# Editing a minibinder against interleukin-3

Interleukin-3 is a cytokine that supports blood cell development. The target here came from the lar gibbon, Hylobates lar, and the binder was a 94-residue minibinder. All structures and binding outcomes described here were computed by a predictive model, not measured.

Target sequence: APMTQTTSLKTSWVNCSNMIDEIITHLKQPPLPLLDFNNLNGEDQDILMENNLRRPNLEAFNKAVKSLQNASAIESILKNLPPCLPMATAAPTRHPIRIKDGDWNEFRRKLKFYLKTLENEQAQQMTLSLEIS

Starting binder: QELYRQDPRLRVILVDDDDDDEDNAIIMIFFNGRTHNIPVSDRSGSRQLSPGRFLLTVTVEGETIPIIYFRRENGRQYVIGPFINRDPPAFFLQ

Here is the predicted structure of the unmutated complex.
Amino acid sequence: APMTQTTSLKTSWVNCSNMIDEIITHLKQPPLPLLDFNNLNGEDQDILMENNLRRPNLEAFNKAVKSLQNASAIESILKNLPPCLPMATAAPTRHPIRIKDGDWNEFRRKLKFYLKTLENEQAQQMTLSLEIS
Amino acid sequence: QELYRQDPRLRVILVDDDDDDEDNAIIMIFFNGRTHNIPVSDRSGSRQLSPGRFLLTVTVEGETIPIIYFRRENGRQYVIGPFINRDPPAFFLQ
């Protein structure tokens, strides 16, 4: 039934949003200025937003988090993130995001951007699925 | 009918800062390889659709970019768009 589908989709969206929020809370230490996102070059932005790279990018973050100290909470939540990713529609045509080992600021700048763009995409998909006249 | 403008050179996201003040959030618009930052506190030229939901029509490099900024009940903020037109769906996530 449409109501059952709508409720299930909304519940899944809420669970994904909560995981994203929890990760971002851990990334806030120390505070990262908003203008620091301007330090991401256009190629990295494109890679981080690319739906066909969502899973390879997550694997890159999973690998990078292992080289960081005091990041076990982030690592734990990242393992649960795959169901929140969109399905790929084609094989990736370029490399996943690159993150310098041990670089906390690069890691969290890129991960925050990746998560925020994922969250916005999910909000757009929810809007499409729940069109109300 | 398509709801969102399909332009690979145009992307919109919302980025909040590391404090809890929602009014410090920034809407980042990526267009033609350039970034345009719109503070969410800048409500000039916006139209309130309902409590906490605003239609913003931003002009960037001669293009009209209709987007919606809204907050859910848990305080998290979102931007969605760009839309093809200024009549977005009536229902949005809370």
């Amino acid at each position: 039934a449409p109501m059952t589908q709508t409720t299930s989709l909304k519940t899944s969206w809420v669970n994904c949003s909560n995981m994203i929020d929890e990760i971002i809370t851990h990334l806030k230490q120390p505070p990262l200025p908003l203008l620091d996102f301007n330090n991401l070059n256009g190629e990295d932005q494109d890679i981080l937003m690319e739906n066909n790279l969502r899973r390879p990018n997550l694997e890159a973050f999973n690998k990078a988090v292992k080289s960081l100290q005091n990041a076990s909470a982030i690592e734990s939540i990242l393992k649960n993130l795959p169901p929140c990713l969109p399905m790929a529609t084609a094989a990736p045509t370029r490399h996943p995001i690159r993150i310098k080992d041990g670089d906390w600021n690069e890691f969290r700048r890129k991960l925050k951007f990746y998560l925020k763009t994922l969250e916005n995409e999910q909000a757009q998909q929810m809007t499409l699925s729940l069109e109300i006249s | 009918q398509e709801l969102y403008r399909q332009d690979p050179r145009l992307r919109v996201i919302l980025v909040d800062d590391d404090d809890d003040d929602e009014d410090n959030a920034i809407i980042m618009i990526f267009f033609n390889g350039r970034t345009h930052n719109i503070p969410v506190s800048d409500r000039s030229g916006s139209r309130q659709l309902s409590p906490g939901r605003f239609l913003l029509t931003v002009t960037v490099e001669g293009e009209t970019i209709p987007i919606i900024y809204f907050r859910r009940e848990n305080g998290r903020q979102y931007v969605i768009g760009p839309f093809i037109n200024r009549d977005p769906p009536a229902f949005f996530l809370q």

The site on the target spanned several helices and a loop. It offered hydrophobic side chains, including Leu34, Phe37, Met49 and Phe113, alongside charged and polar ones such as Asp21, Lys112 and Gln124. The starting binder met this surface with its strands and loops. Each round edited the incumbent, meaning the best design so far, and was judged against it.

## 1. Y78I

The Y78I variant, built from the starting design, was predicted to bind neither more strongly nor more weakly. On the binder's seventh strand, Tyr78 had rested against target Trp13, Glu119 and Ala123, whereas the smaller isoleucine only grazed target Lys116. The binder also adopted a different pose, so the tie said little about the ring's value in the original one. Tyr78 stayed.

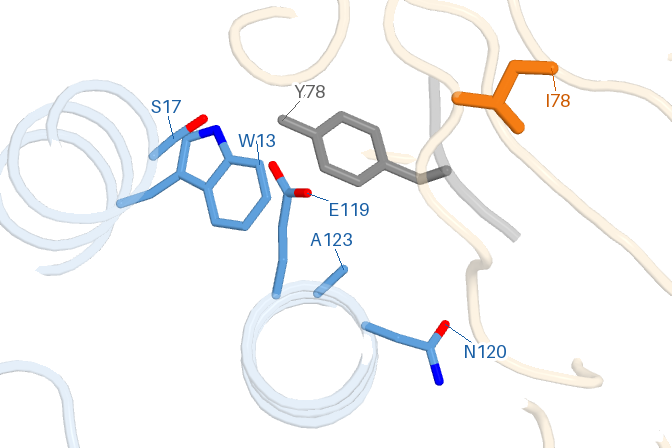
Y78I near target Trp13, Glu119 and Ala123, with the old side chain gray, the new one orange and target residues blue. Throughout, dashed lines are the polar contacts of just the one model drawn; the discussion ignores those that don't recur across predictions.

## 2. Y4F/P82Y

In this round, Y4F/P82Y made the binder far stickier in the prediction. Binder loop residue Tyr4 had touched target Gln124 and hydrogen-bonded to its backbone. Phenylalanine, lacking the hydroxyl, lay against hydrophobic target Leu128 instead. On the seventh strand, Pro82 had made no lasting contact, while Tyr82 leaned on target Gln124.

The pose shifted, and binder Arg11 gained a hydrogen bond to the backbone of target Met49 and a salt bridge with target Glu121. Because the edits arrived together, neither could take sole credit. Both entered the new incumbent.

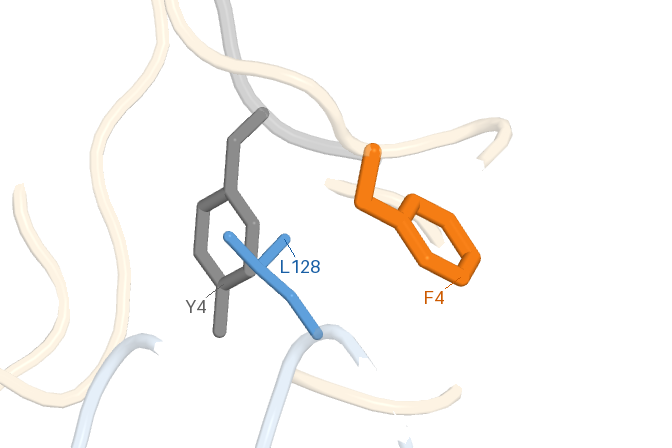
Y4F beside target Leu128, with the old binder laid onto the new pose.

## 3. F30M

Think of F30M as a large downgrade to predicted binding. In the incumbent, Phe30 on the second strand sat against target Met49, and methionine kept that contact. However, the pose shifted, and binder Arg11 lost its new hydrogen bond and salt bridge. A flexible chain may have supported this region less well than a rigid ring. The edit was dropped.

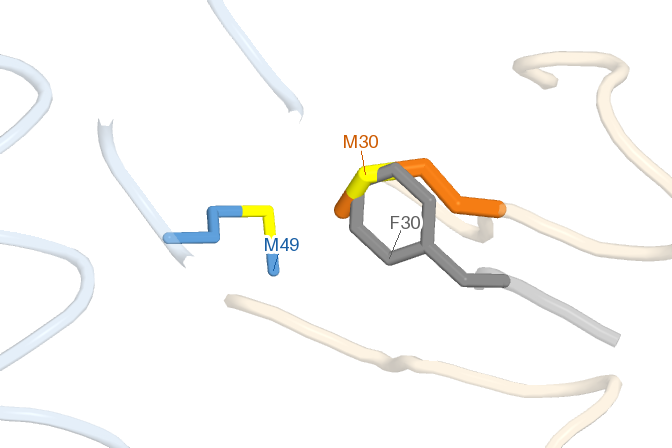
F30M beside target Met49.

## 4. F30I

Built from the same incumbent, F30I was predicted to be a far weaker binder. Where Phe30 had pressed against target Met49, the shorter, branched isoleucine only brushed target Gln45, Met49 and Phe113. Binder Arg11 again lost its bond to the target backbone. Both replacements were hydrophobic, suggesting that this position also needed the ring's shape. Phe30 was retained.

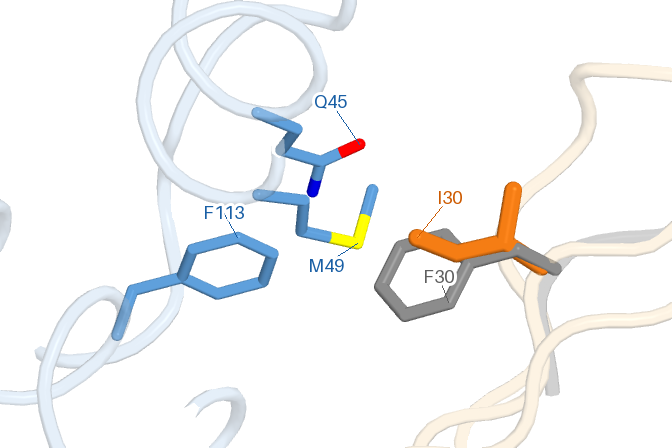
F30I near target Gln45, Met49 and Phe113, with the old binder laid onto the new pose.

## 5. T35R

T35R rendered the modelled binder stickier toward the target. Thr35, on the third strand, had had no stable partner on the target. Arginine reached target Gly42, hydrogen-bonded to its backbone and to target Gln45, and formed a salt bridge with target Asp46. A long, positive hydrogen-bond donor plausibly suited this polar patch. Elsewhere, binder Asp20 paired with target Lys28. The incumbent now included T35R.

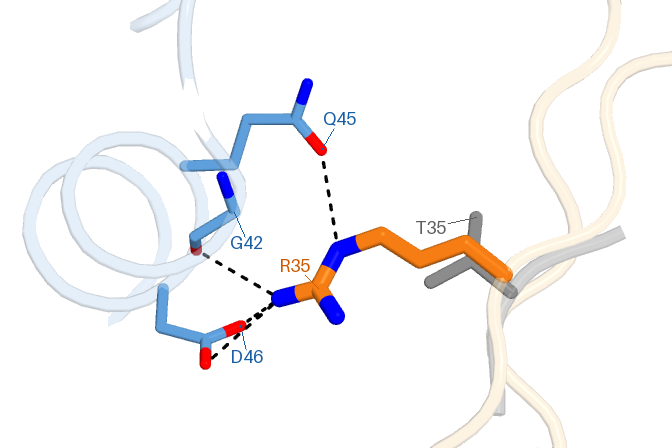
T35R with target Gly42, Gln45 and Asp46.

## 6. I80L

I80L amounted to a neutral edit for predicted binding. By now, Ile80 on the seventh strand only skimmed target Ala123, Gln124 and Thr127, and leucine did the same. With so little contact, moving the side chain's branch point probably mattered little. The incumbent stood.

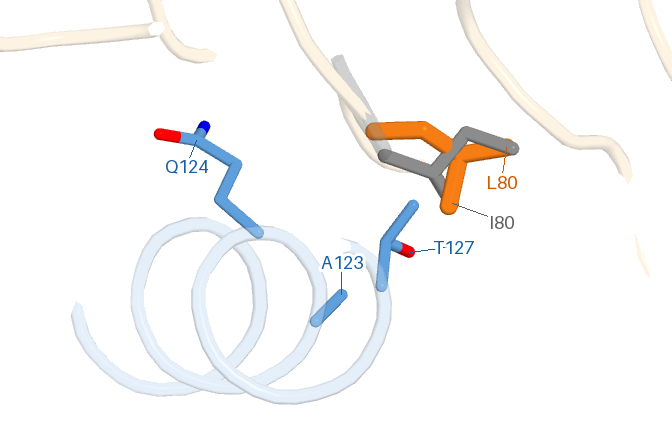
I80L near target Ala123, Gln124 and Thr127.

## 7. N37Q/I80L

The N37Q/I80L variant was computed to bind about as strongly as the incumbent. Binder Asn37, on the third strand, had lacked a consistent contact, while the longer glutamine reached target Phe37. Binder Leu80, like the isoleucine before it, lay at the fringe of target Ala123, Gln124 and Thr127. Other contacts came and went, and neither edit was kept.

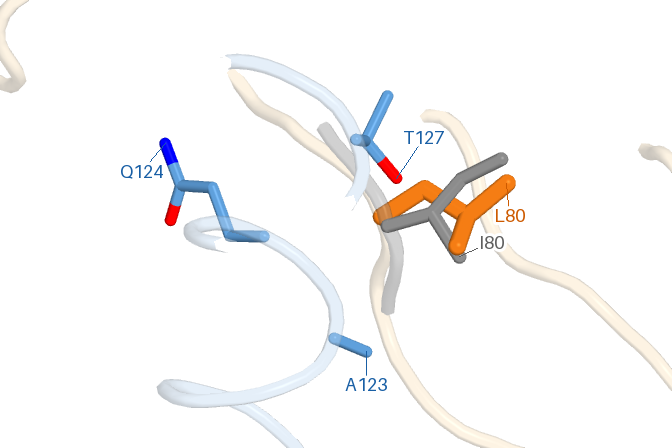
The I80L edit of this pair, with target Ala123, Gln124 and Thr127.

## 8. Q6R

In the prediction, Q6R left the binder about as sticky as before. Binder loop residue Gln6 had not engaged the target steadily, whereas arginine lay against target Leu128. Leucine offered no partner for the added charge, which may explain why the contact brought no clear benefit. Gln6 remained.

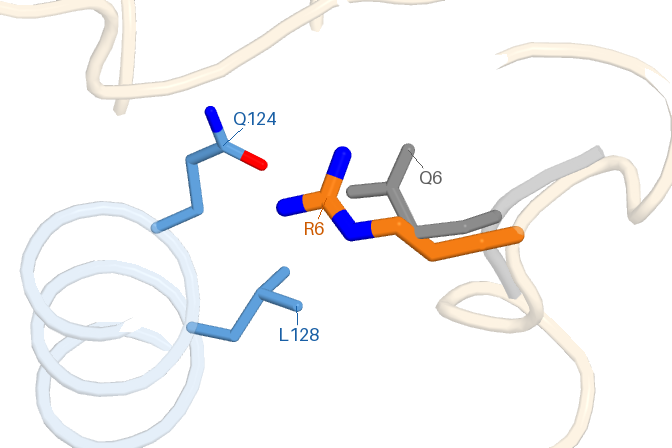
Q6R near target Gln124 and Leu128.

## 9. F91P

Think of F91P as neutral for modelled binding. From a binder loop, Phe91 had covered target Thr127, Leu130 and Glu131, and proline kept only the Glu131 contact. Losing the ring at no evident cost suggested that this packing contributed little. The edit was not carried forward.

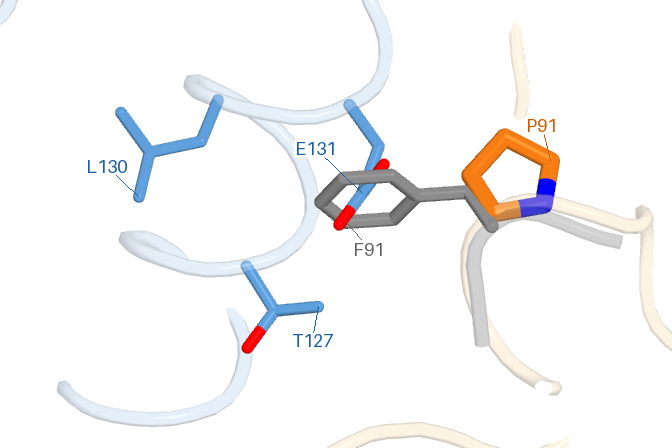
F91P with target Thr127, Leu130 and Glu131.

## 10. N74Y

The N74Y variant was predicted to be weaker than the incumbent. Binder loop residue Asn74 had lightly touched target Asp21, while the bulkier tyrosine found no lasting partner. Contacts were both gained and lost elsewhere, and they did not clearly explain the decline. Asn74 stayed.

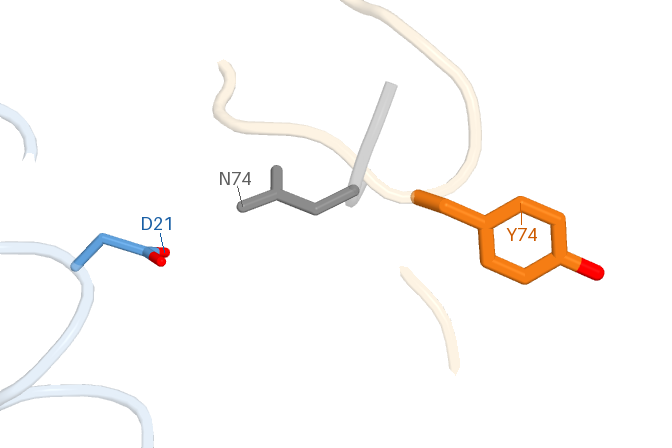
N74Y near target Asp21.

## 11. F91R

F91R made the modelled binder no more or less sticky. The loop traded its aromatic packing against target Thr127, Leu130 and Glu131 for a salt bridge with Glu131. Since phenylalanine, proline and arginine all fared alike, binder position 91 appeared tolerant of very different chemistry. The incumbent was unchanged.

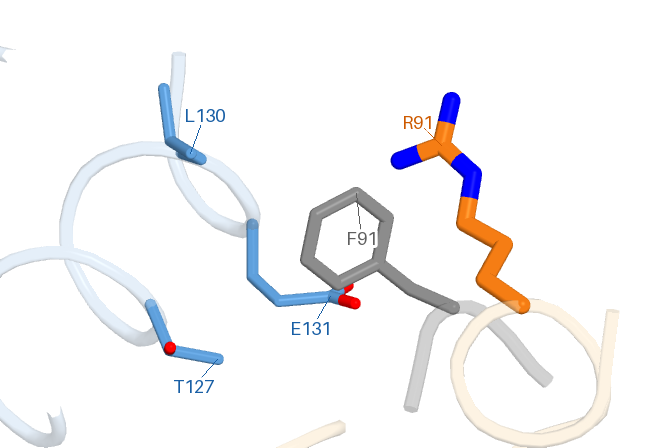
F91R with target Thr127, Leu130 and Glu131.

## 12. Y82Q

Y82Q was a downgrade to predicted binding. Tyr82 on the seventh strand had rested on target Gln124, and glutamine hydrogen-bonded to it instead. Polar groups give up bonds to water when they pair, so the new bond may have been worth less than the ring's broad contact. Tyr82 was kept.

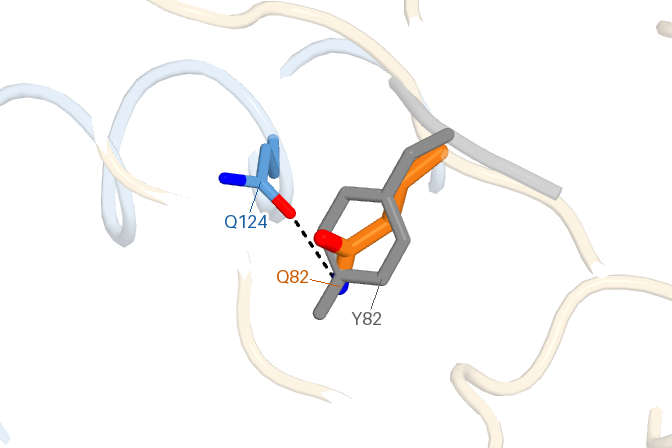
Y82Q beside target Gln124.

## 13. R11L

Built from the incumbent, R11L was expected to be the far weaker binder. Arg11, on the first strand, had lain against target Met49, hydrogen-bonded to its backbone and paired with target Glu121. Leucine preserved only the packing. Arginine's polar interactions therefore seemed to outweigh any repulsion from nearby target Arg54. The edit was discarded.

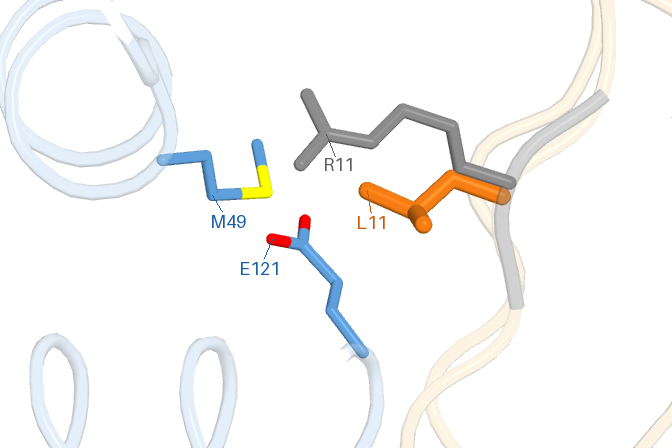
R11L with target Met49 and Glu121.

## 14. V15Y

In this round, V15Y rendered the binder slightly stickier in the prediction. Val15, on the first strand, had contacted only target Phe37. Tyrosine also reached target Lys112, Phe113 and Lys116, and its ring probably suited both the aromatic neighbors and the lysines' hydrocarbon stems. Binder Ile26 and Asn37 gained contact with target Phe37 too. The edit was adopted.

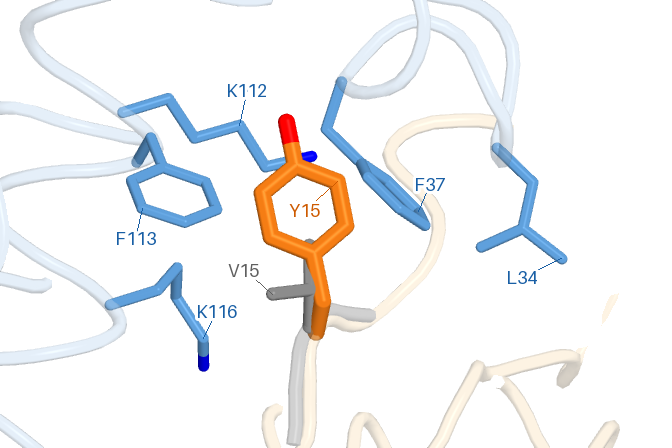
V15Y among target Leu34, Phe37, Lys112, Phe113 and Lys116.

## The final design and what the target favored

The best design carried Y4F/V15Y/T35R/P82Y. It was predicted to bind far better than the start, and its interface was modelled with confidence.

Final binder: QELFRQDPRLRVILYDDDDDDEDNAIIMIFFNGRRHNIPVSDRSGSRQLSPGRFLLTVTVEGETIPIIYFRRENGRQYVIGYFINRDPPAFFLQ

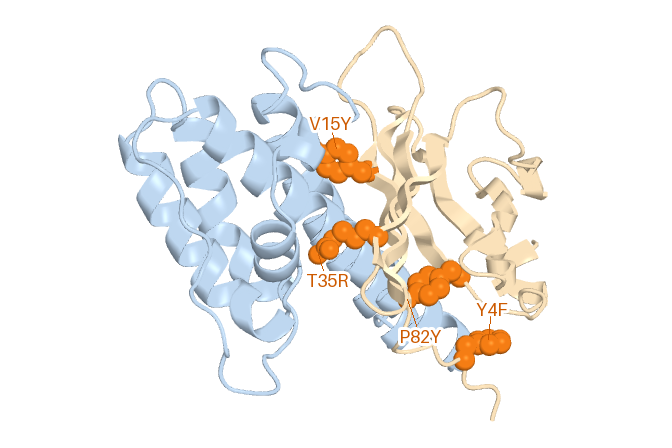
The final complex, with the target pale blue, the binder pale orange and side chains that differ from the start as orange spheres.

The predictions most clearly favored binder Arg11 and Phe30 around target Met49, the arginine bonding to its backbone and the ring packing against it. They also favored a long hydrogen-bond donor, arginine, at binder position 35, although only its bond to target Gln45 persisted in the final complex. Tyrosine was preferred to glutamine at binder position 82, against target Gln124, and slightly preferred to valine at position 15, against target Phe37 and Phe113. Binder Phe4 met target Leu128, but its separate contribution was never isolated.

Other features supported the final interface without being tested by edits. The backbones of binder Val12, Leu14, Gln77 and Val79 hydrogen-bonded along the target helix bearing Lys116, Asn120 and Gln124. Binder Asp16, Asp18 and Asp20 paired with target lysines, and binder Arg76 with target Asp21.

On the binder, the predictions argued against leucine at position 11, methionine or isoleucine at 30, tyrosine at 74 and glutamine at 82, while the edits tried at 6, 37, 78, 80 and 91 brought no clear gain. Overall, they favored keeping aromatic packing at binder positions 15, 30 and 82, with arginines at 11 and 35 reaching polar partners.